# Side-chain substitutions in a minibinder against a surface-adhesin protein E-like domain

A phenylalanine in one of the target's loops, with binder side chains gathered around its ring, was the most distinctive residue of the site. The target was a surface-adhesin protein E-like domain-containing protein from Burkholderiaceae, and the binder was a helical miniprotein of 93 residues. All structures were computer models, and their effects on binding were predicted rather than measured.

Target sequence: MRTRNIIGALVVGTSLVAAPAAQAEWIPVQNNYSFNSEHIGIDGPMRAVFVRLDKHGTQGGKRYAYVVFRWQVDCTNWTVDVLSIAKYDANGNMVDSSTAPVGYHQPIQLFPETNGDALAKRVCAISSQKDFP

Starting binder sequence: MSELGPKKYYESLSKEEVRRAQEKSIEELKRNLLKTAYDVAFEEISEAYKDDDLNDPEVLKEFEEDYEEELKIQKKKMKQRFLDIVEHLFGPA

Structure prediction before any mutation:
Amino acid sequence: MRTRNIIGALVVGTSLVAAPAAQAEWIPVQNNYSFNSEHIGIDGPMRAVFVRLDKHGTQGGKRYAYVVFRWQVDCTNWTVDVLSIAKYDANGNMVDSSTAPVGYHQPIQLFPETNGDALAKRVCAISSQKDFP
Amino acid sequence: MSELGPKKYYESLSKEEVRRAQEKSIEELKRNLLKTAYDVAFEEISEAYKDDDLNDPEVLKEFEEDYEEELKIQKKKMKQRFLDIVEHLFGPA
């Protein structure tokens, strides 16, 4: 149960907006994308990060106000593996979610002048282990 | 072009070369997610039938029917995942 990327996506199901108010919990990047500065996993060239997109939409007849992703960025190969996607209504209730199946990694190449590239540039610049013990 | 750094490599390409590489990457993602749908459906139904004798024709028929149903579910899930990834990852800056 604990050795793989199991339904332990409890992190995805929990809102991260409750971080201390004075801290930069959601650091804006561009086009209503932000990343969470307090929940970054760092392992060599890898960065696991929550990414938020503030965008209204509809999924299965339900309206959502924002999307939270769990990204695994490979700062050496310049790829992103989208581990999970969760869509929330304006009240913070989850209305849809998708988690990558255990054992099925989908690293996707990042290309210049895309939202993914811009986010990875910011996330890969975080090198301090002291910020995220 | 310059080094083993993929970021700098793609930055050195022409706009047309980047466009073609991105299209190829999107097509590869689609194929990989489709393969994932097939593999996940097979793994789930195989686990459900792990104590059954698939040499029995009636059991095999039930296995194949359950697999086809699960495959439809997994294809729908992977299609939605593909659309979410492409819209959010490759959208213009």

That phenylalanine, target Phe111, met the binder's first two helices. The second helix continued past target Tyr104, while the third lay against the target's strands. Each round made substitutions in the baseline, the best binder up to that point, and was judged against it.

## Round 1: lysine 7 to methionine and alanine 21 to leucine

This form was predicted to perform worse against the target than the baseline. In the first helix, Met7 kept the packing on target Trp78 and Lys121 while removing a positive charge beside that lysine. In the second, Leu21 touched target Phe111, as alanine had. These contacts did not explain the decline.

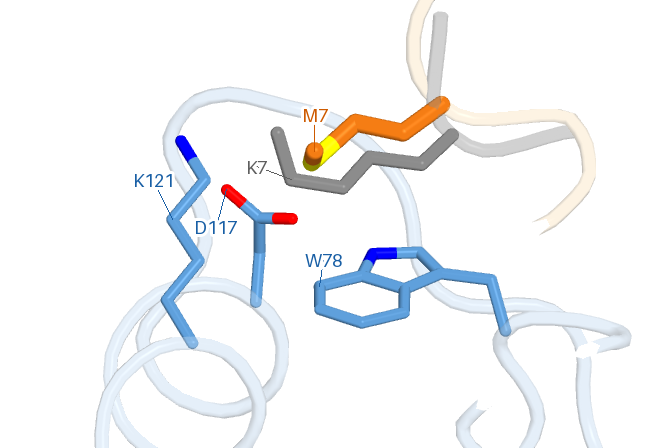
Lysine 7 to methionine near target Trp78, Asp117 and Lys121, with the old side chain gray, the new one orange and target residues blue. Each close-up shows one of several predicted models, with close polar atoms joined by dashes; the description keeps to bonds found in a majority of the models.

## Round 2: alanine 21 to glycine and arginine 81 to leucine

The model indicated a greatly weakened interface. Gly21 only grazed target Phe111. In the third helix, Arg81 had hydrogen-bonded to target Ser98 and the Val82 backbone; leucine, whose side chain cannot do so, rested on target Ile85 instead. Either loss could have contributed, as could glycine's tendency to destabilize helices.

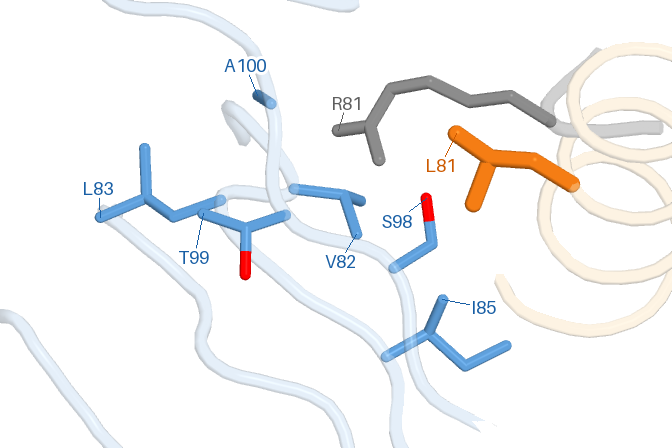
Arginine 81 to leucine, with target Val82, Ile85, Ser98 and Ala100.

## Round 3: lysine 7 to glutamine and alanine 21 to histidine

With these substitutions, the modelled binder plausibly bound better, and it became the baseline. Gln7 stayed on target Trp78 but left target Lys121, which now formed a salt bridge with binder Glu11. His21 offered target Phe111 a ring in place of a methyl group. The new ion pair or a broader packing surface may have helped, but the substitutions could not be credited separately.

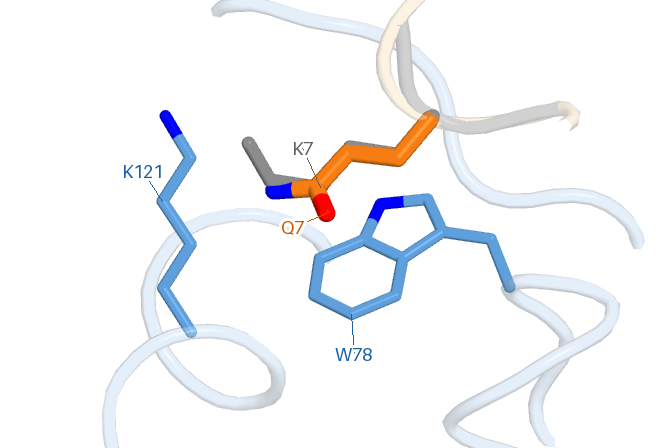
Lysine 7 to glutamine, with target Trp78 and Lys121.

## Round 4: glutamate 87 to aspartate and leucine 89 to tyrosine

This variant was predicted to bind about as well as the baseline, which was retained. The shorter Asp87 lost the salt bridge to target Lys55. Tyr89 kept leucine's contacts with target Trp71, Val80 and Ile108 and exchanged Val82 for Leu110, although backbone hydrogen bonds to target Thr114 and Gly116 disappeared. This hydrophobic patch apparently had room for an aromatic ring.

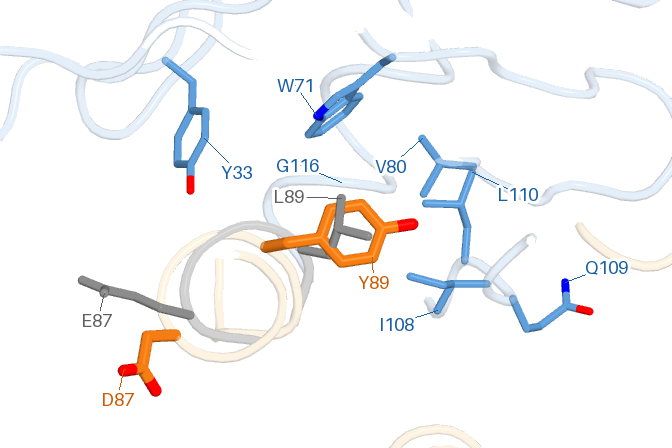
Leucine 89 to tyrosine and glutamate 87 to aspartate, the old binder overlaid on the new pose, with target Tyr33, Trp71, Val80 and Ile108.

## Round 5: proline 6 to histidine and glutamine 7 to leucine

Predicted binding deteriorated. His6 still lay against target Asn77, and Leu7 against target Trp78, so the contacts offered little explanation. As in round 1, a hydrophobic residue at position 7 accompanied a decline, but neither was tested alone.

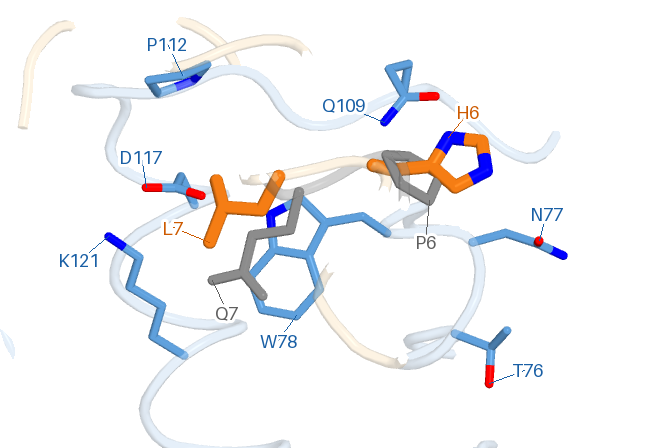
Proline 6 to histidine and glutamine 7 to leucine, with target Asn77, Trp78 and Lys121.

## Round 6: glutamate 11 to threonine and glutamine 22 to valine

The computed performance of this form fell far below the baseline. Glu11 had packed on target Pro112 and paired with target Lys121, whereas the short, neutral threonine made no lasting contact. Val22 remained on target Phe111, but binder Val18 and Ser25 lost that ring, and Gln7 left target Trp78. Losing the ion pair may have loosened the region, though valine could have shared the responsibility.

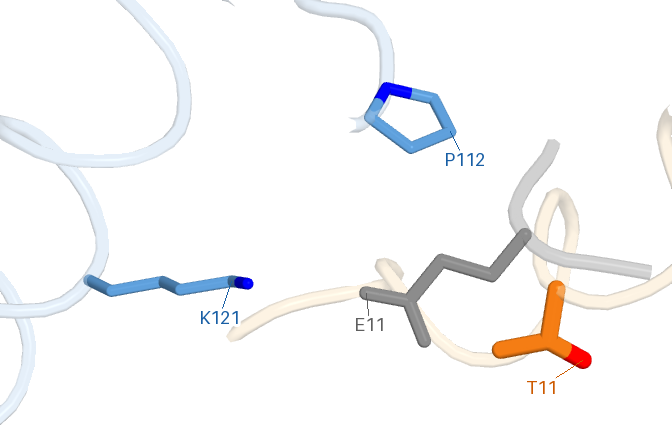
Glutamate 11 to threonine, with target Pro112 and Lys121.

## Round 7: tyrosine 10 to arginine and glutamate 11 to glutamine

According to the model, the interface weakened severely. Tyr10 had spanned target Gln109, Phe111 and Pro112; arginine kept only Gln109, adding a hydrogen bond to it. Gln11, similar in size to glutamate but uncharged, merely brushed target Pro112 and Lys121. One new hydrogen bond seemed poor compensation for the aromatic packing and the salt bridge.

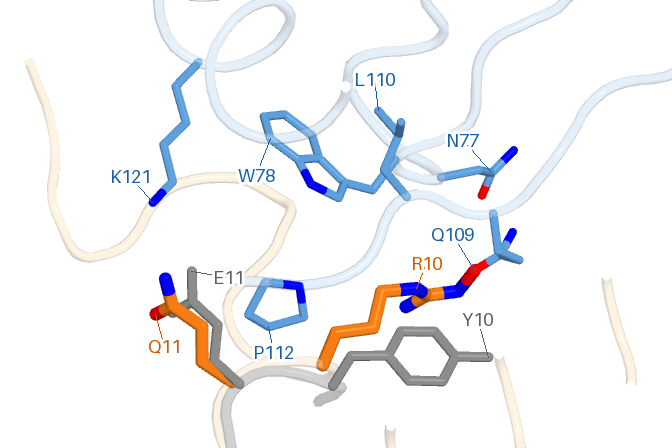
Tyrosine 10 to arginine and glutamate 11 to glutamine, the old binder overlaid on the new pose, with target Gln109, Pro112 and Lys121.

## Round 8: tyrosine 10 to arginine and glutamate 87 to leucine

The resulting binder plausibly bound worse in the model. Arg10 now hydrogen-bonded to the backbone of target Asn77, Trp78 and Leu110 and packed on Gln109 and Phe111, but again missed Pro112. Leu87 gave up the salt bridge to target Lys55. Because that loss had been tolerated in round 4, removal of the tyrosine was the likelier cause.

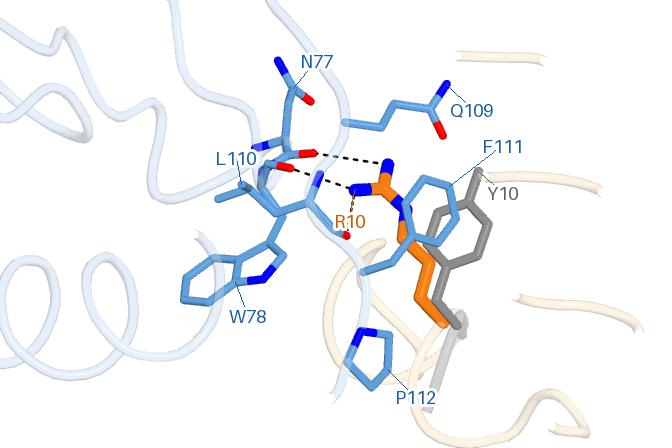
Tyrosine 10 to arginine, with target Asn77, Trp78, Gln109, Leu110 and Phe111.

## Round 9: leucine 33 to histidine and phenylalanine 90 to methionine

This variant was expected to bind about as avidly as the baseline and was not adopted. Leu33 had scarcely reached target Gln106, and histidine found no stable partner. Met90 replaced firm packing on target Ile108 and Phe111 with glancing contacts, suggesting that the ring at the end of the third helix was dispensable.

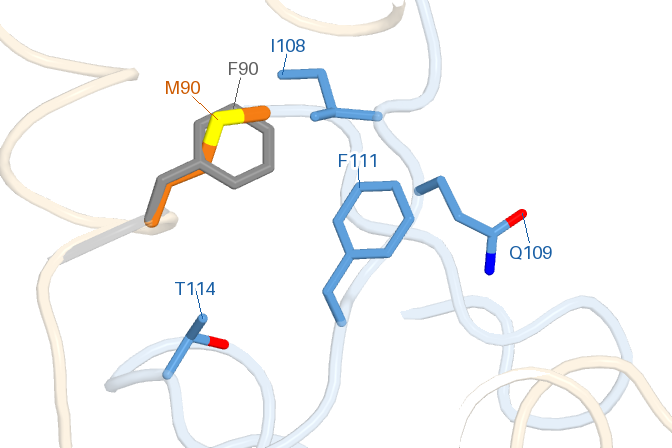
Phenylalanine 90 to methionine, with target Ile108, Gln109, Phe111 and Thr114.

## Round 10: tyrosine 10 to histidine and glutamate 11 to histidine

Modelled binding deteriorated sharply. His10 held only target Pro112, losing Gln109 and Phe111, while His11 made no persistent contact. The smaller, more polar ring apparently could not cover tyrosine's footprint, and nothing replaced the salt bridge to target Lys121.

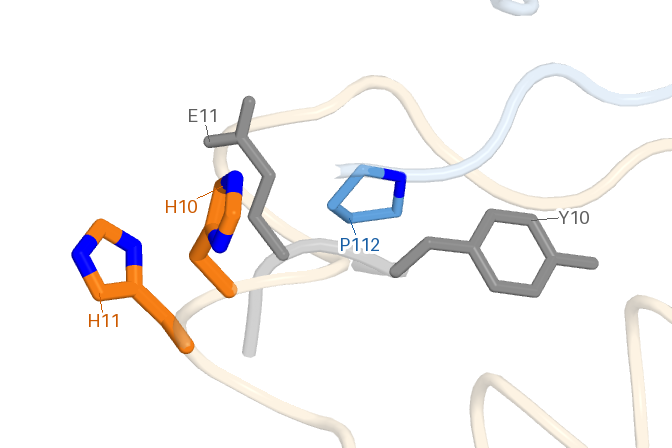
Tyrosine 10 and glutamate 11 to histidine, the old binder overlaid on the new pose, with target Pro112.

## Round 11: glutamate 87 to glutamine and leucine 89 to methionine

This form was predicted to perform on a par with the baseline, which stayed in place. Gln87 only skimmed target Lys55, again suggesting that this salt bridge mattered little. Met89 touched less of the target than leucine had but stayed on Trp71 and Val80, which a flexible hydrophobic chain could presumably still cover.

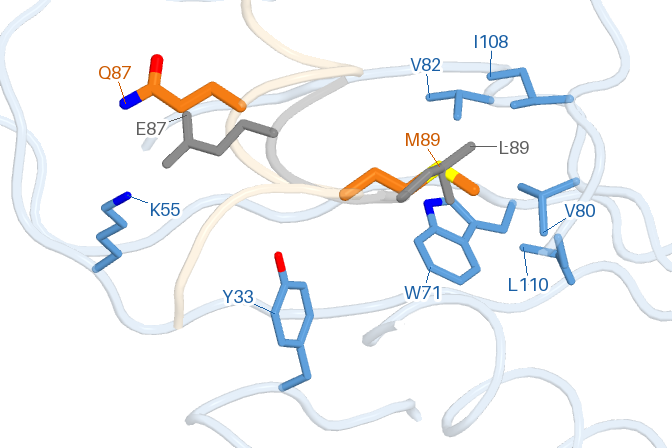
Leucine 89 to methionine and glutamate 87 to glutamine, with target Lys55, Trp71 and Val80.

## Round 12: tyrosine 10 to serine and glycine 91 to tyrosine

The model pointed to a much weaker interface. Ser10 lost all of tyrosine's stable contacts, and binder Glu11 slipped off target Pro112. In the binder's terminal loop, Tyr91 still hydrogen-bonded to target Asn115 through its backbone. The result fitted a need for the large ring at position 10, although replacing a flexible glycine may have added strain.

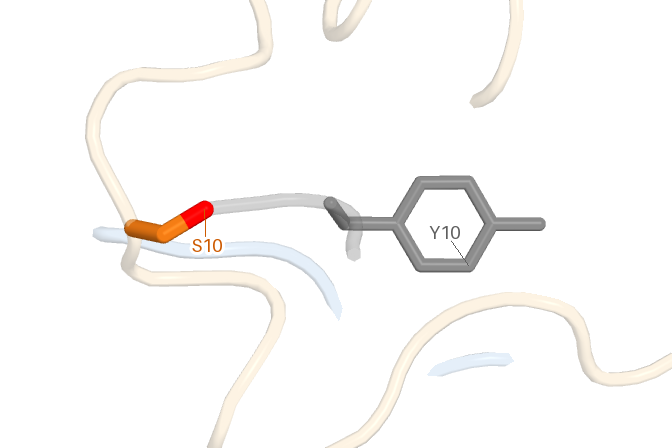
Tyrosine 10 to serine, the old binder overlaid on the new pose, with no target residue near enough to be drawn.

## Round 13: valine 18 to tyrosine and threonine 36 to serine

By prediction, this binder bound much as before, and neither substitution was kept. Tyr18 packed on target Phe111 and Pro112 like valine, so its bulk brought no new partner. Ser36 stayed against target Tyr104, whose hydrogen bond passed from binder Glu43 to Asp39, an exchange that may have preserved that edge of the interface.

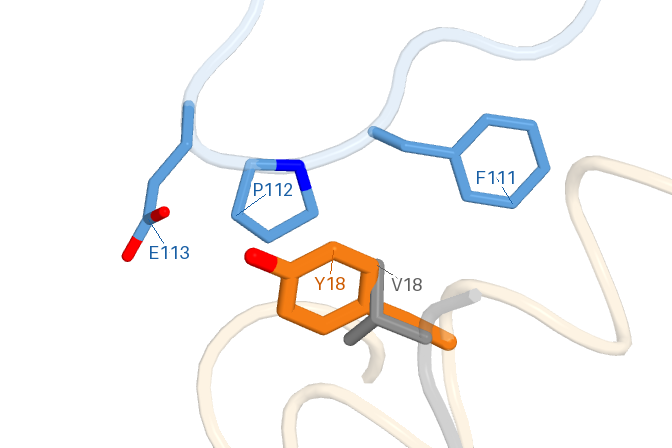
Valine 18 to tyrosine, with target Phe111, Pro112 and Glu113.

## Round 14: glutamine 22 to methionine and serine 25 to threonine

This variant was predicted to bind more avidly and became the new baseline. Both second-helix positions touched target Phe111 before and after. Methionine replaced a polar amide with a thioether, which packs well against aromatic rings, and threonine added a methyl group. A more hydrophobic surface around the ring probably explained the gain, though the individual contributions remained unknown.

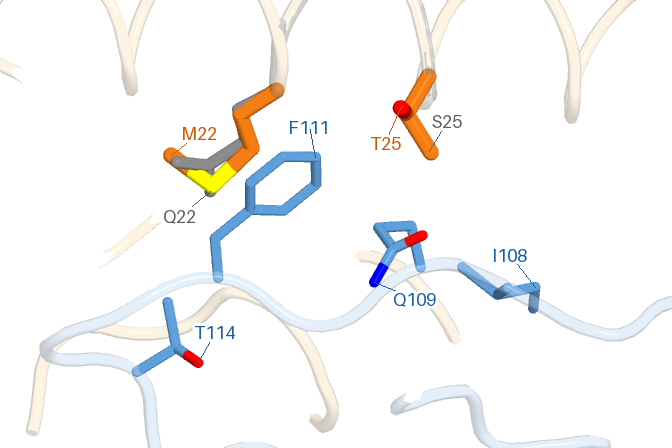
Serine 25 to threonine and glutamine 22 to methionine, the old binder overlaid on the new pose, with target Ile108, Gln109 and Phe111.

## Round 15: methionine 22 to asparagine and leucine 89 to asparagine

Computed binding declined. Asn22 still touched target Phe111, but with a short polar chain. Asn89 lost the packing on target Trp71, Val80, Val82 and Ile108, along with the backbone hydrogen bonds to Thr114 and Gly116. Since tyrosine and methionine had been tolerated there, the patch seemed to require hydrophobic bulk, although Asn22 may also have been costly.

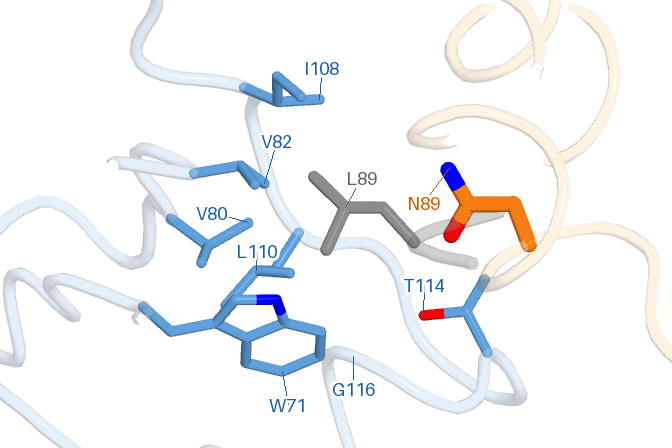
Leucine 89 to asparagine, with target Trp71, Val80, Val82 and Ile108.

## Round 16: glutamine 7 to lysine and glutamate 44 to threonine

In the prediction, this form matched the baseline without displacing it. Lys7 kept target Trp78 and returned its positive charge to the vicinity of target Lys121. Thr44 lightly touched target Ile6 and Ile7, where glutamate had made no regular contact. The tolerated reversal argued against charge relief as the main reason for the gain in round 3.

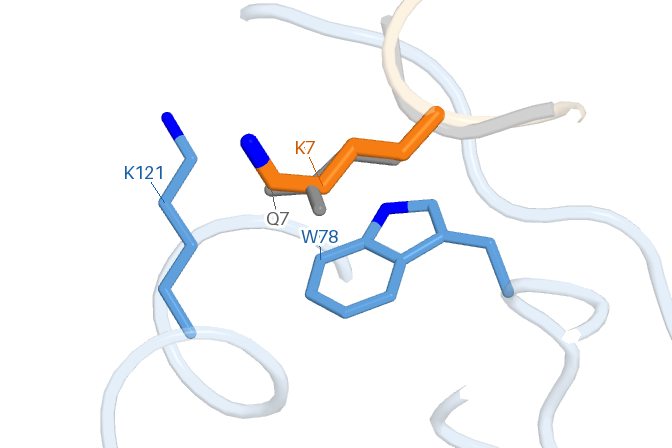
Glutamine 7 to lysine, with target Trp78 and Lys121.

## Round 17: leucine 29 to isoleucine and leucine 33 to tyrosine

The model left the strength of the interface essentially intact, and the baseline stood. Ile29 preserved leucine's packing on target Ile108 and added Gln106, as suited a conservative exchange. Binder Tyr33, like the leucine before it, hardly reached target Gln106, consistent with a peripheral position.

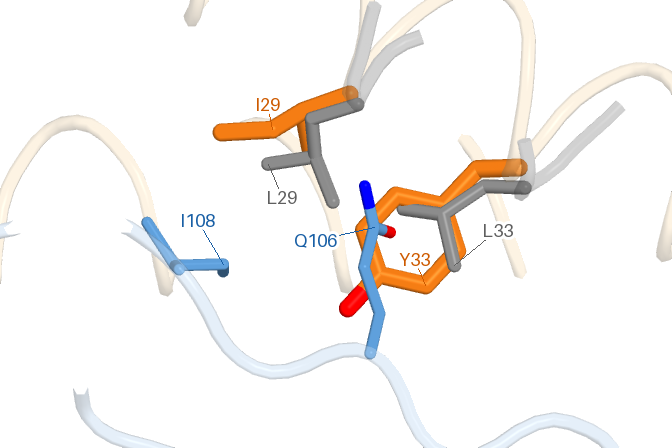
Leucine 29 to isoleucine and leucine 33 to tyrosine, with target Gln106 and Ile108.

## Round 18: isoleucine 73 to arginine and alanine 93 to asparagine

The modelled binder plausibly bound the same, and both substitutions were set aside. Neither residue at position 73 engaged the target consistently. The terminal Asn93 lost packing on target Thr114 but kept the backbone hydrogen bond to target Glu113, an interaction that needs no particular side chain.

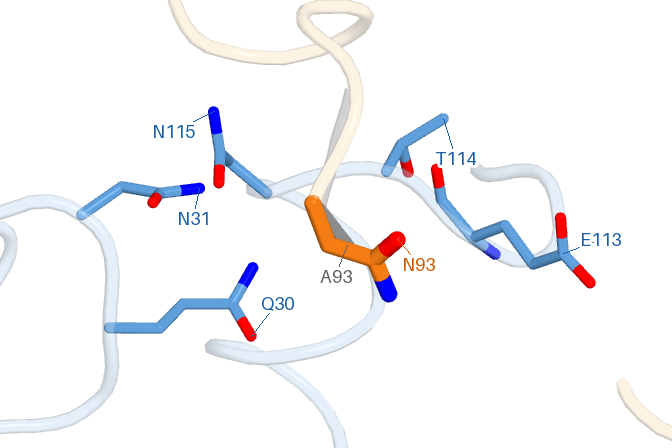
Alanine 93 to asparagine, with target Glu113, Thr114 and Asn115.

## Round 19: valine 18 to serine and glutamate 44 to aspartate

This variant was expected to bind about as well as the baseline and did not replace it. Ser18 reduced valine's packing on target Phe111 and Pro112 to faint contact, and Asp44, like glutamate, had no stable partner. With both tyrosine and serine tolerated, position 18 appeared to contribute little.

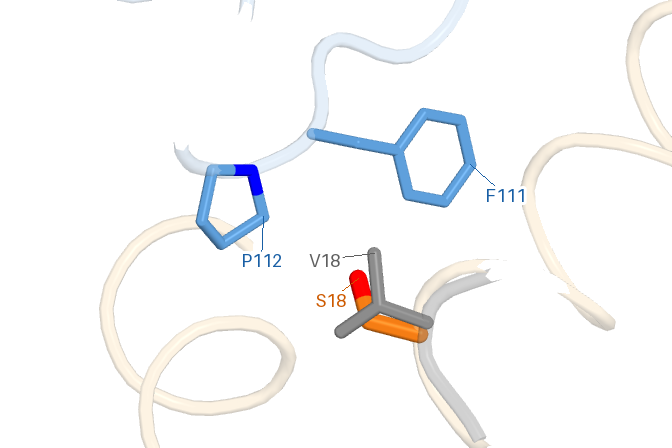
Valine 18 to serine, with target Phe111 and Pro112.

## The final design

The best design came from round 14 and carried Gln7, His21, Met22 and Thr25. It was predicted to bind better than the starting binder, with a confidently modelled interface.

Final binder sequence: MSELGPQKYYESLSKEEVRRHMEKTIEELKRNLLKTAYDVAFEEISEAYKDDDLNDPEVLKEFEEDYEEELKIQKKKMKQRFLDIVEHLFGPA

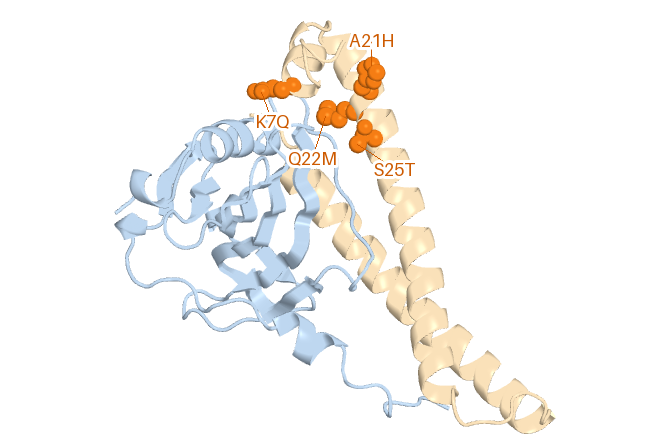
The final complex, with the target pale blue, the binder pale orange and side chains that differ from the start shown as orange spheres.

## What the target asked of a binder

The predictions favored close packing around target Phe111 and Pro112, with tyrosine at binder position 10 and histidine, methionine and threonine at 21, 22 and 25. They also favored glutamate at 11, paired with target Lys121. Every variant that replaced Tyr10 or Glu11 fared worse, usually much worse.

Along the target's strands, the models preferred a sizeable hydrophobic residue at binder position 89, against target Trp71 and Val80, and probably arginine at 81, hydrogen-bonded to target Ser98 and the Val82 backbone. Binder positions 18, 33, 44, 73, 90 and 93 accepted the alternatives tried, and the charge at 87 appeared optional.

Because substitutions always came in pairs, these assignments remained inferences. On that evidence, the predictions argued against hydrophobic residues at binder position 7, glycine or leucine at 21, valine or asparagine at 22, a small polar residue at 89 and, above all, giving up the ring of Tyr10 or the charge of Glu11.